The starting design is a nanobody set against a sigma-70 family RNA polymerase sigma factor from Alteromonadaceae, possibly just one domain of that protein. Every structure and binding outcome here is computed, and none has been measured.

Target: MDELSDELLMKRYANGDFAAFETLYKRNKGGVYRYLLRQLKQQNLAEELFQEVWSAVIDSASNYQQSAKFTTWLYRIARNKVIDQHRHLKVVSTVMADHDQVEIEDSSQDAQDRNDPPNSTSVQNDTPQQAHERAIQAEAITHCLEKLPKHQLDSFLLREESGLSLNDIAQILDVGLEAAKSRLKTAYKNLRSCLNQRDIRLKP

Starting nanobody: QVQLQESGGGLVQPGGSLRLSCAASGDIFGILAVGWYRQSPGKQRELVATIGRRGRTTHVYSVKGRFTISRENAKNAWYLQMNSLKPEDTGVYYCHALSLSKLSSWGQGTQVTVSS

Structure prediction before any mutation:
Amino acid sequence: MDELSDELLMKRYANGDFAAFETLYKRNKGGVYRYLLRQLKQQNLAEELFQEVWSAVIDSASNYQQSAKFTTWLYRIARNKVIDQHRHLKVVSTVMADHDQVEIEDSSQDAQDRNDPPNSTSVQNDTPQQAHERAIQAEAITHCLEKLPKHQLDSFLLREESGLSLNDIAQILDVGLEAAKSRLKTAYKNLRSCLNQRDIRLKP
Amino acid sequence: QVQLQESGGGLVQPGGSLRLSCAASGDIFGILAVGWYRQSPGKQRELVATIGRRGRTTHVYSVKGRFTISRENAKNAWYLQMNSLKPEDTGVYYCHALSLSKLSSWGQGTQVTVSS
């Protein structure tokens, strides 16, 4: 039964319970990978930083304070690596020509547990047209996320991928609570507007 | 798939030294950390030392100052230098690799026996 908190799993891992790390990783890997991929837009770079985030978790397990919320700590690590990487990308771009953008794909889900869909049947309870429509929706969401300013995208991704409270998100962003609220509200508004312009209807 | 082969175990007198080796092969790209674990008779497998992808090491308190984990990138090999061995260090020593694609891979173990 994997109902232990992330904080308790970290404590168990620090004491040598290796299976606790596997559970902790499986719970959080999807959100962290999607956060990195959408921030960095390059699969190879996102995979490299994804490994570095989990290396930092491994390196820090004996020093982890159980009173700190694991997810807040985890996404602070991830965000710091994104910031460092954007700084490095700025340096590279001053000496290089434009590069091809890496398309954002569902490659992050190849790094997660495989949800073995029933062979085509559950997906294909839908017609081929429904599968095509899902692909169009996924592309539209990716496109609209890319249109967000970085601070709005960061706030949105932290909220959606980590599930952290607004107070925790404000701490990670190093801004006041009202600034975090404003960024998040604007991010949702801009995303909804972008999707509406592409004729994508999202049900709450 | 990562395959791990330990070597270097054996019988040694108290105060002696051994160097364990762990050679990795197969899908070694993406190994984030390698660790040495040991299992004494009647006990659960316990962590001894780890080394991360960037070379950061951790040693459990009972072996600090006596054991040193290290890595040789050119050979895809990791080592545990064990000095000042004590009878309580007796057990089967396992090499473990943590990667995100396979999560964990274990070697078959090498016996270390410390007795007169």

Residues are numbered sequentially along each chain, not by an antibody scheme, and all edits are to the binder. Its three loops meet a helical face of the target. In CDR1, L32 rests on target Q51, W54 and I58. In CDR2, R53 hydrogen-bonds to target Q51, R56 lies against target D59, and R54 sits near the like charge of target K81. CDR3 covers an aromatic stretch: H96 and S104 meet target F18, L98 meets F21 and I58, L100 meets Y25, F50, Q51 and W54, and L103 meets E22 and Y25.

Problem: What does L100I + L103M + S104F do to the starting design?

Solution: Computed binding goes down sharply, and the model cannot place the nanobody reliably. All three CDR3 positions touched target aromatics. Isoleucine branches closer to the backbone than leucine, and phenylalanine dwarfs serine, so the loop may no longer fit.

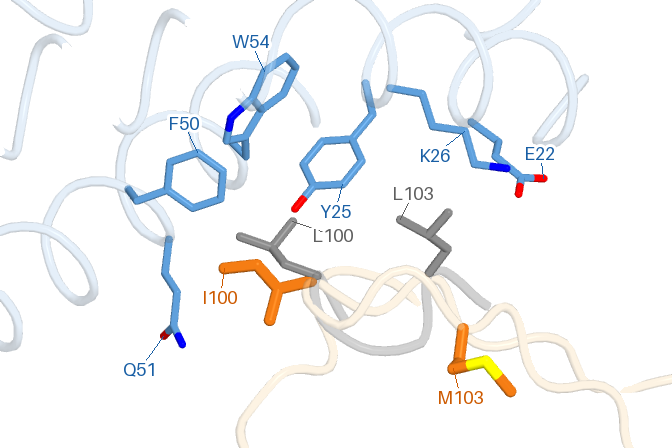
L100I and L103M near target Y25, F50 and W54, with old side chains gray, new ones orange and target residues blue. Throughout, dashed lines are the polar contacts of just the one model drawn; the text follows the consensus of the predictions, so the two can differ.

Problem: How does F29W + L32M fare?

Solution: It is predicted to bind much worse. In CDR1, F29 grazed target Q51, while L32 lay on Q51, W54 and I58. Both replacements stay hydrophobic, but there is no dependable pose to show what goes wrong.

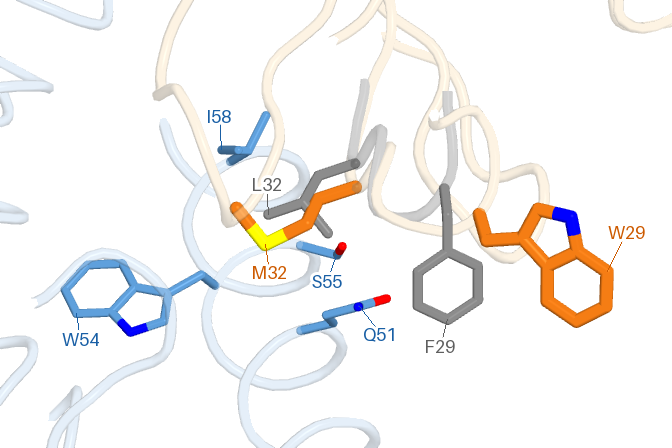
L32M and F29W near target Q51, W54, S55 and I58.

Problem: What about F29W + L32M + A33E?

Solution: Computed binding goes up, making this the best design so far. The larger W29 ring now lies on target F50, Q51 and P118, and the flexible M32 adds target S55 to leucine's old partners. Binder L100 gains a backbone hydrogen bond to target Y25, while R53 loses its bond to target Q51.

Only A33E separates this trial from the previous one, so it makes the difference in this background. Yet E33 merely brushes target Y13 and I58, where alanine brushed I58, and the contacts do not explain its effect.

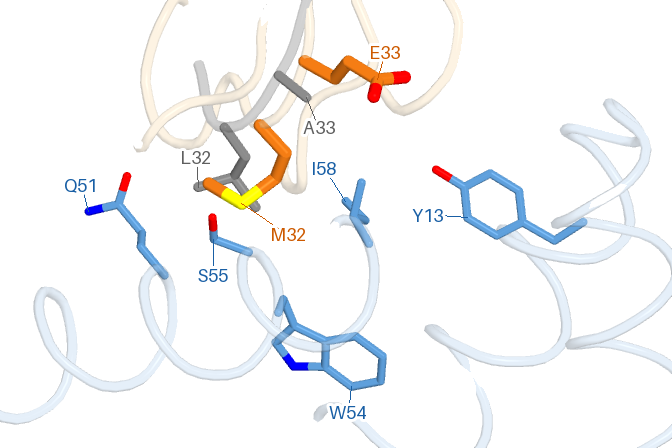
L32M and A33E near target Y13, Q51, W54 and I58.

Problem: With those edits kept, what does R54Y + R56K + L98M do?

Solution: It is expected to hurt badly. Removing R54 ought to ease repulsion from target K81, but the edits also alter R56 against target D59 and L98 against target Y13 and F21. No clear pose emerges, and the cause cannot be pinned on one edit.

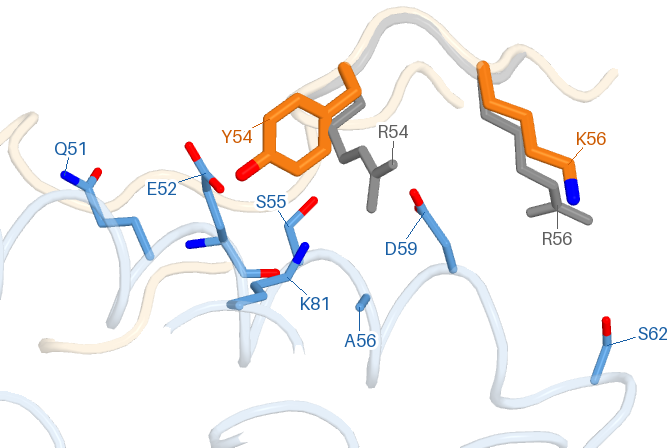
R54Y and R56K near target D59 and K81, overlaid on the earlier pose.

Problem: What happens with L98Y + L100F?

Solution: Computed binding falls steeply, and the placement becomes uncertain. Binder L98 sat on target Y13 and F21, and L100 on Y25, F50, Q51 and W54. Rings can stack well with such neighbours, but two rigid ones may not fit where the leucines did.

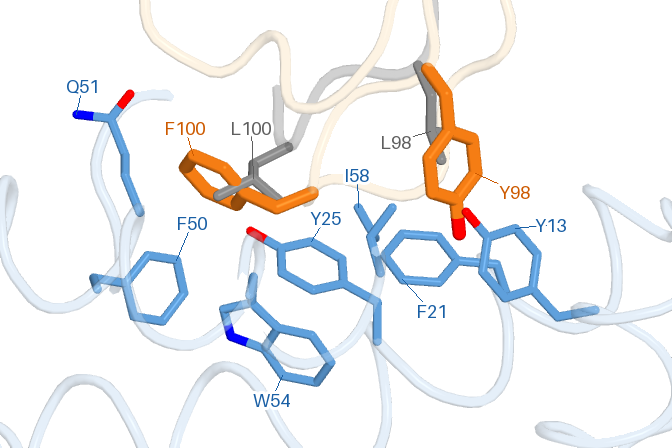
L100F and L98Y near target F21, Y25 and W54, overlaid on the earlier pose.

Problem: How does R56L + L103F + S104D compare?

Solution: It is predicted to bind far worse, without a settled pose. R56L removes a positive charge beside target D59, and S104D puts a negative one by target F18; either could be costly. L103F meanwhile enlarges the side chain facing target E22 and Y25.

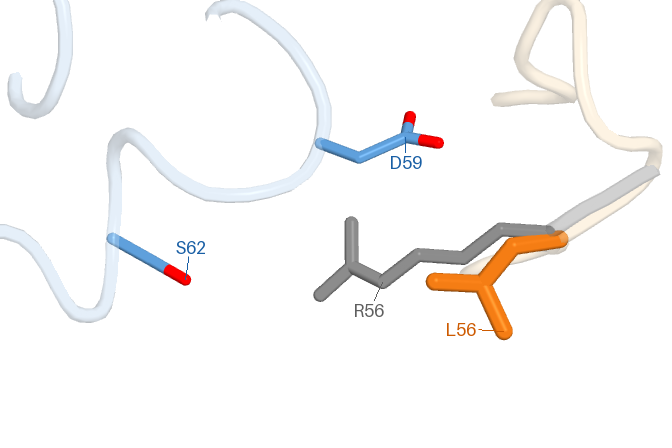
R56L near target D59 and S62, overlaid on the earlier pose.

Problem: What comes of D27Q + M32Y + H96F?

Solution: Computed binding drops a long way, leaving no trustworthy pose. Binder D27 only skimmed target N119, but M32 lay along target Q51, W54, S55 and I58, and H96 met target F18. A stiff tyrosine may be unable to follow that surface as methionine does, though it is not tested alone.

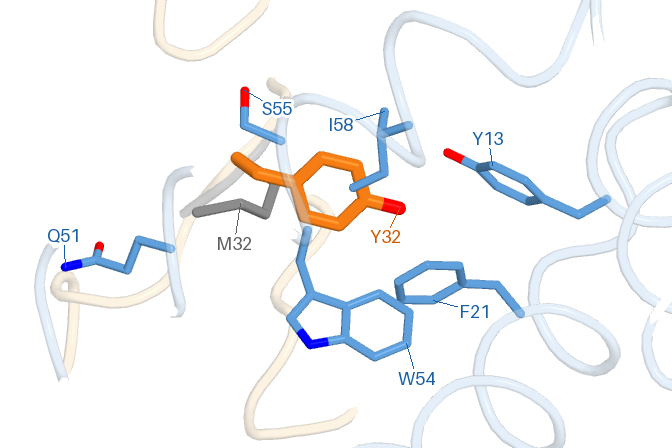
M32Y near target Q51, W54 and I58, overlaid on the earlier pose.

Problem: Where does R54L + S101T + L103Y lead?

Solution: The set is expected to hurt severely. CDR2 loses its charge near target K81, while CDR3 gains bulk against target N119 at position 101 and against E22 and Y25 at 103. The model finds no convincing placement, so their separate effects stay hidden.

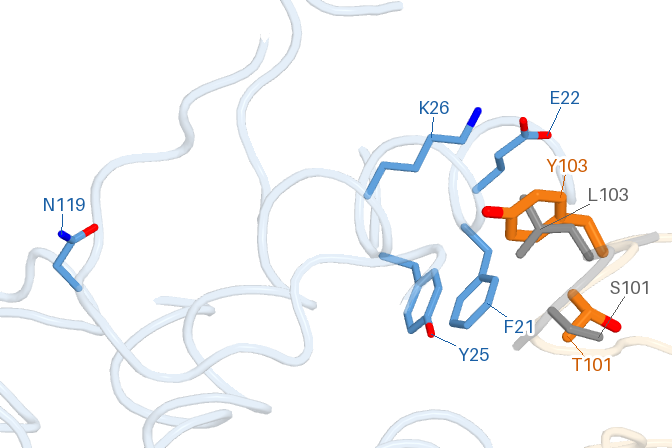
L103Y and S101T near target E22, Y25 and N119.

Problem: What is the effect of G30R + R54Y + L100A?

Solution: Computed binding goes down heavily, with no reliable pose. Binder G30 made a backbone hydrogen bond to target Q51, which a large arginine could disturb. R54 is replaced again, and alanine at 100 probably leaves a gap against target Y25, F50 and W54.

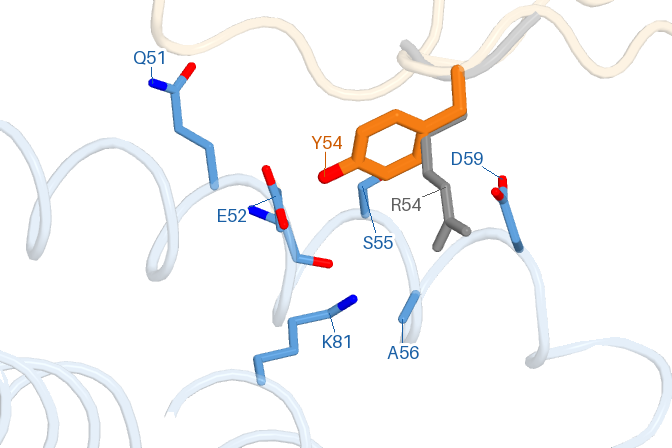
R54Y near target D59 and K81, overlaid on the earlier pose.

Problem: And R54K + L100I + S104D?

Solution: This too is predicted to bind much worse, and its position is unresolved. Lysine keeps the charge near target K81, and isoleucine keeps the hydrophobic bulk by target W54. Either exact shape matters at those positions, or aspartate is poorly tolerated beside target F18.

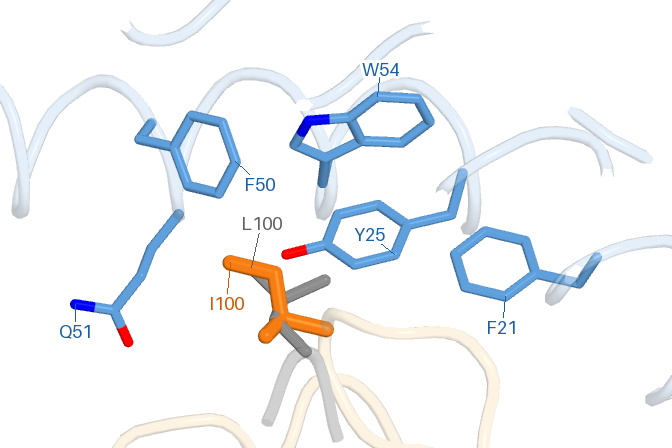
L100I near target Y25, F50 and W54, overlaid on the earlier pose.

Problem: What does R54P + L98F + L100M bring?

Solution: It brings a large fall in computed binding and no firm placement. Proline restricts the CDR2 backbone near target K81, while both CDR3 leucines change shape against the target's aromatic patch. Staying hydrophobic there is not enough in this combination.

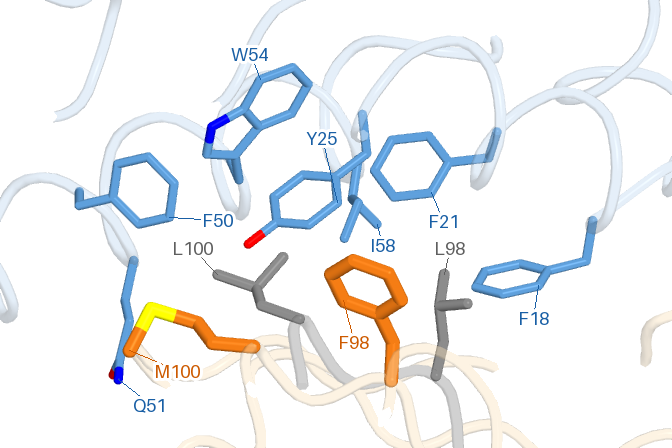
L100M and L98F near target F21, Y25, F50 and W54.

Problem: How about L98F + S101T + S104P?

Solution: It is expected to hurt greatly, and the pose is again in doubt. Binder L100 is untouched, but a ring at 98 could crowd target Y13 and F21. Threonine beside target N119 and proline beside target F18 may also constrain CDR3.

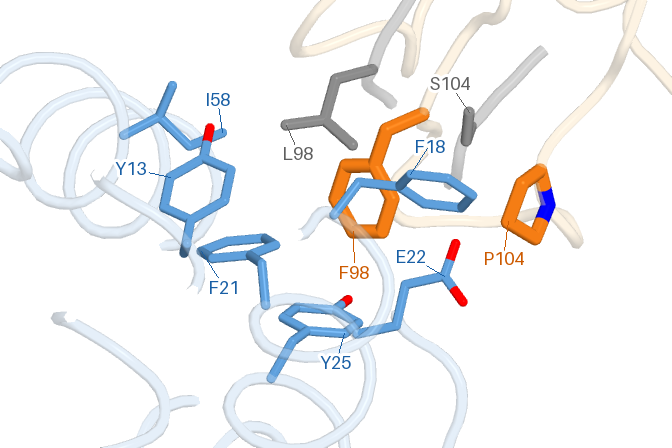
L98F and S104P near target Y13, F18 and F21.

Problem: What follows from V34A + R56K + L103Y?

Solution: The variant is predicted to bind better and becomes the best design so far. Binder Y103 keeps leucine's contacts with target E22 and Y25 and adds F21 and K26, plausibly because a ring with a polar tip suits this partly aromatic, partly charged surface. K56 stays against target D59 and adds a hydrogen bond to its backbone. Position 34 has no steady target contact before or after. Binder L100 gains target F21 but loses its backbone bond to Y25.

R56K and L103Y each appeared earlier in a losing set, so their company matters, and no single edit earns the credit.

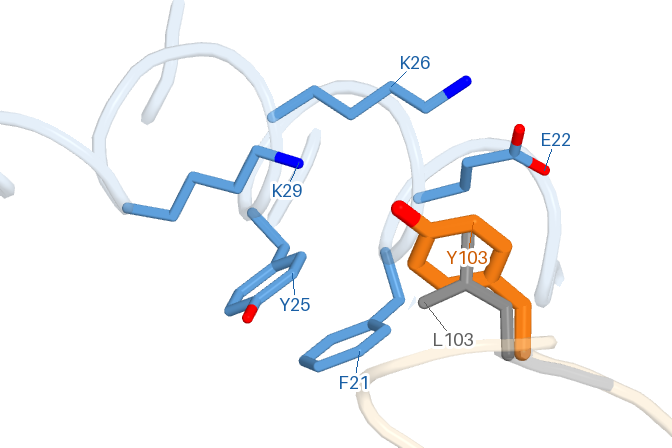
L103Y near target F21, E22, Y25 and K26.

Problem: With that set carried forward, what does I28V + K102S do?

Solution: Computed binding rises, and this is now the best design so far. Neither position holds a steady target contact, before or after. Elsewhere, binder L98 loses touch with target I58, and Y103 with target F21. The contacts do not account for the gain, which may come from altered loop shape or charge.

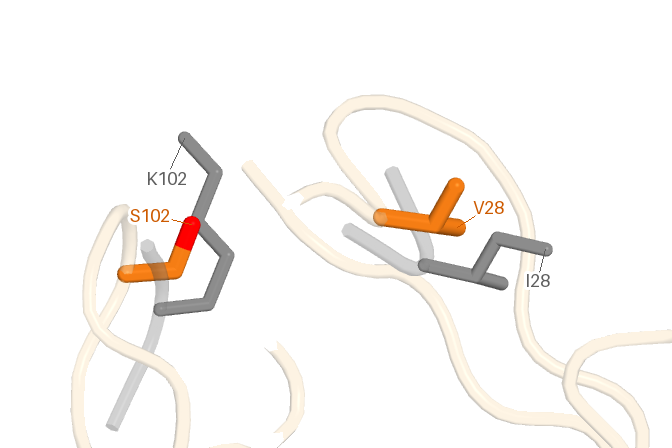
K102S and I28V, with no target residue close enough to be drawn.

Problem: How does W29F + G30T + Y103G fare on that design?

Solution: It is predicted to bind far worse, with no dependable pose. Position 29 gets a smaller ring against target F50 and Q51, and threonine adds bulk where G30 grazed Q51. Glycine at 103 removes the whole side chain that covered target E22, Y25 and K26, a likely cost.

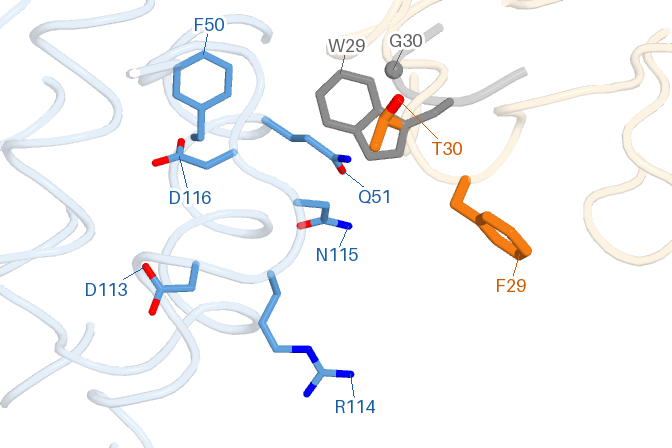
W29F and G30T near target F50 and Q51.

Problem: What happens with G52I + R54Y + Y103N?

Solution: Computed binding plunges, and the placement is unclear. In the best design so far, R54 forms a salt bridge with target D59, which tyrosine cannot replace. Isoleucine may crowd the spot where G52 skimmed D59, and asparagine offers target Y25 much less surface.

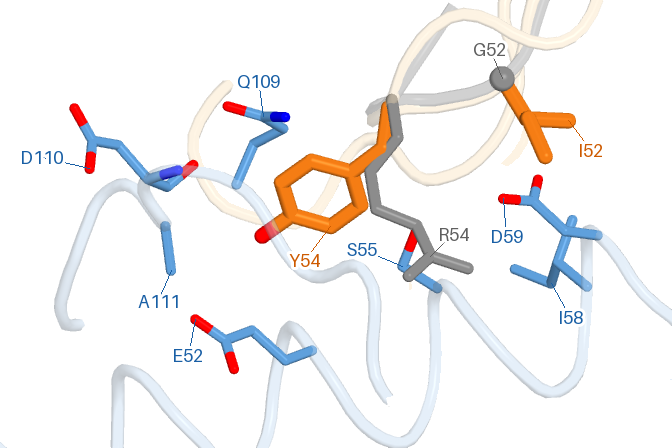
R54Y and G52I near target S55, I58 and D59, overlaid on the earlier pose.

Problem: What does R53S + L98A + Y103D do?

Solution: It is expected to hurt considerably, and no pose stands out. Binder R53, by now hydrogen-bonded to target Q51 again and resting on S55, becomes a serine probably too short to reach. Alanine pulls back from target Y13 and F21, and aspartate puts a like charge by target E22.

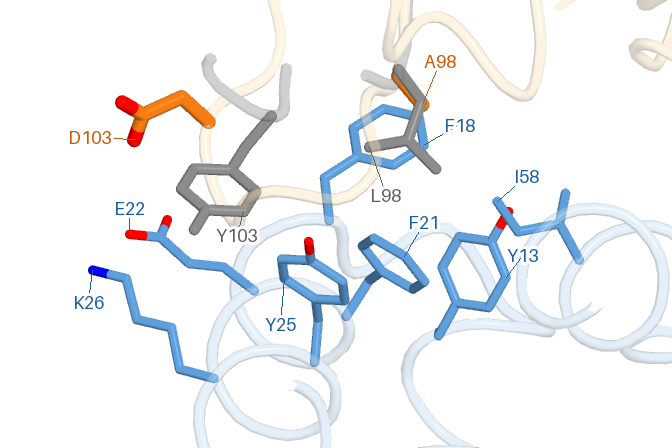
Y103D and L98A near target Y13, F21, E22 and Y25, overlaid on the earlier pose.

Problem: How does W29Y + L100G + S104T compare?

Solution: Computed binding goes far down, without a credible pose. Glycine strips away the side chain that met target F21, Y25, F50 and W54, the likeliest cause. The smaller ring by target F50 and the added methyl by target F18 may contribute.

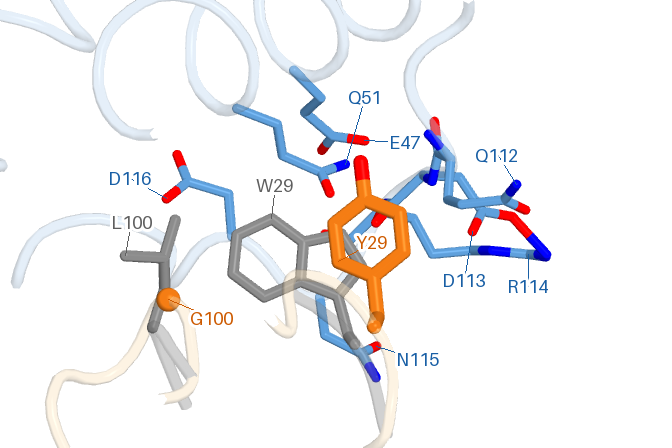
L100G and W29Y near target E47 and Q51, overlaid on the earlier pose.

The best design overall carries I28V + F29W + L32M + A33E + V34A + R56K + K102S + L103Y. It is predicted to bind far better than the start, with moderate confidence in the modelled interface.

Final nanobody: QVQLQESGGGLVQPGGSLRLSCAASGDVWGIMEAGWYRQSPGKQRELVATIGRRGKTTHVYSVKGRFTISRENAKNAWYLQMNSLKPEDTGVYYCHALSLSSYSSWGQGTQVTVSS

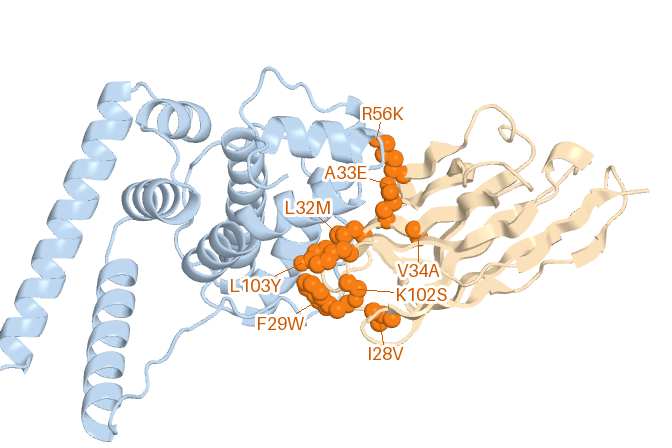
The whole final complex, with the target pale blue, the binder pale orange and side chains that differ from the start as orange spheres.

The predictions favor a binder that covers the target's aromatic patch with leucines at 98 and 100, flanked by H96 and a small S104 against target F18, and by Y103 against target E22, Y25 and K26. In CDR1 they favor a large ring at 29 on target F50 and Q51, and a flexible methionine at 32 along Q51, W54, S55 and I58, provided glutamate accompanies them at 33. In CDR2 they favor long, positive side chains: R53 for target Q51, and R54 and K56 for target D59.

They disfavor replacing binder L98, L100, S104 or R54, even though R54 lies near target K81, and they disfavor a small residue at 103. Those changes always came with others, so these cautions apply to combinations and remain inferences for any single position.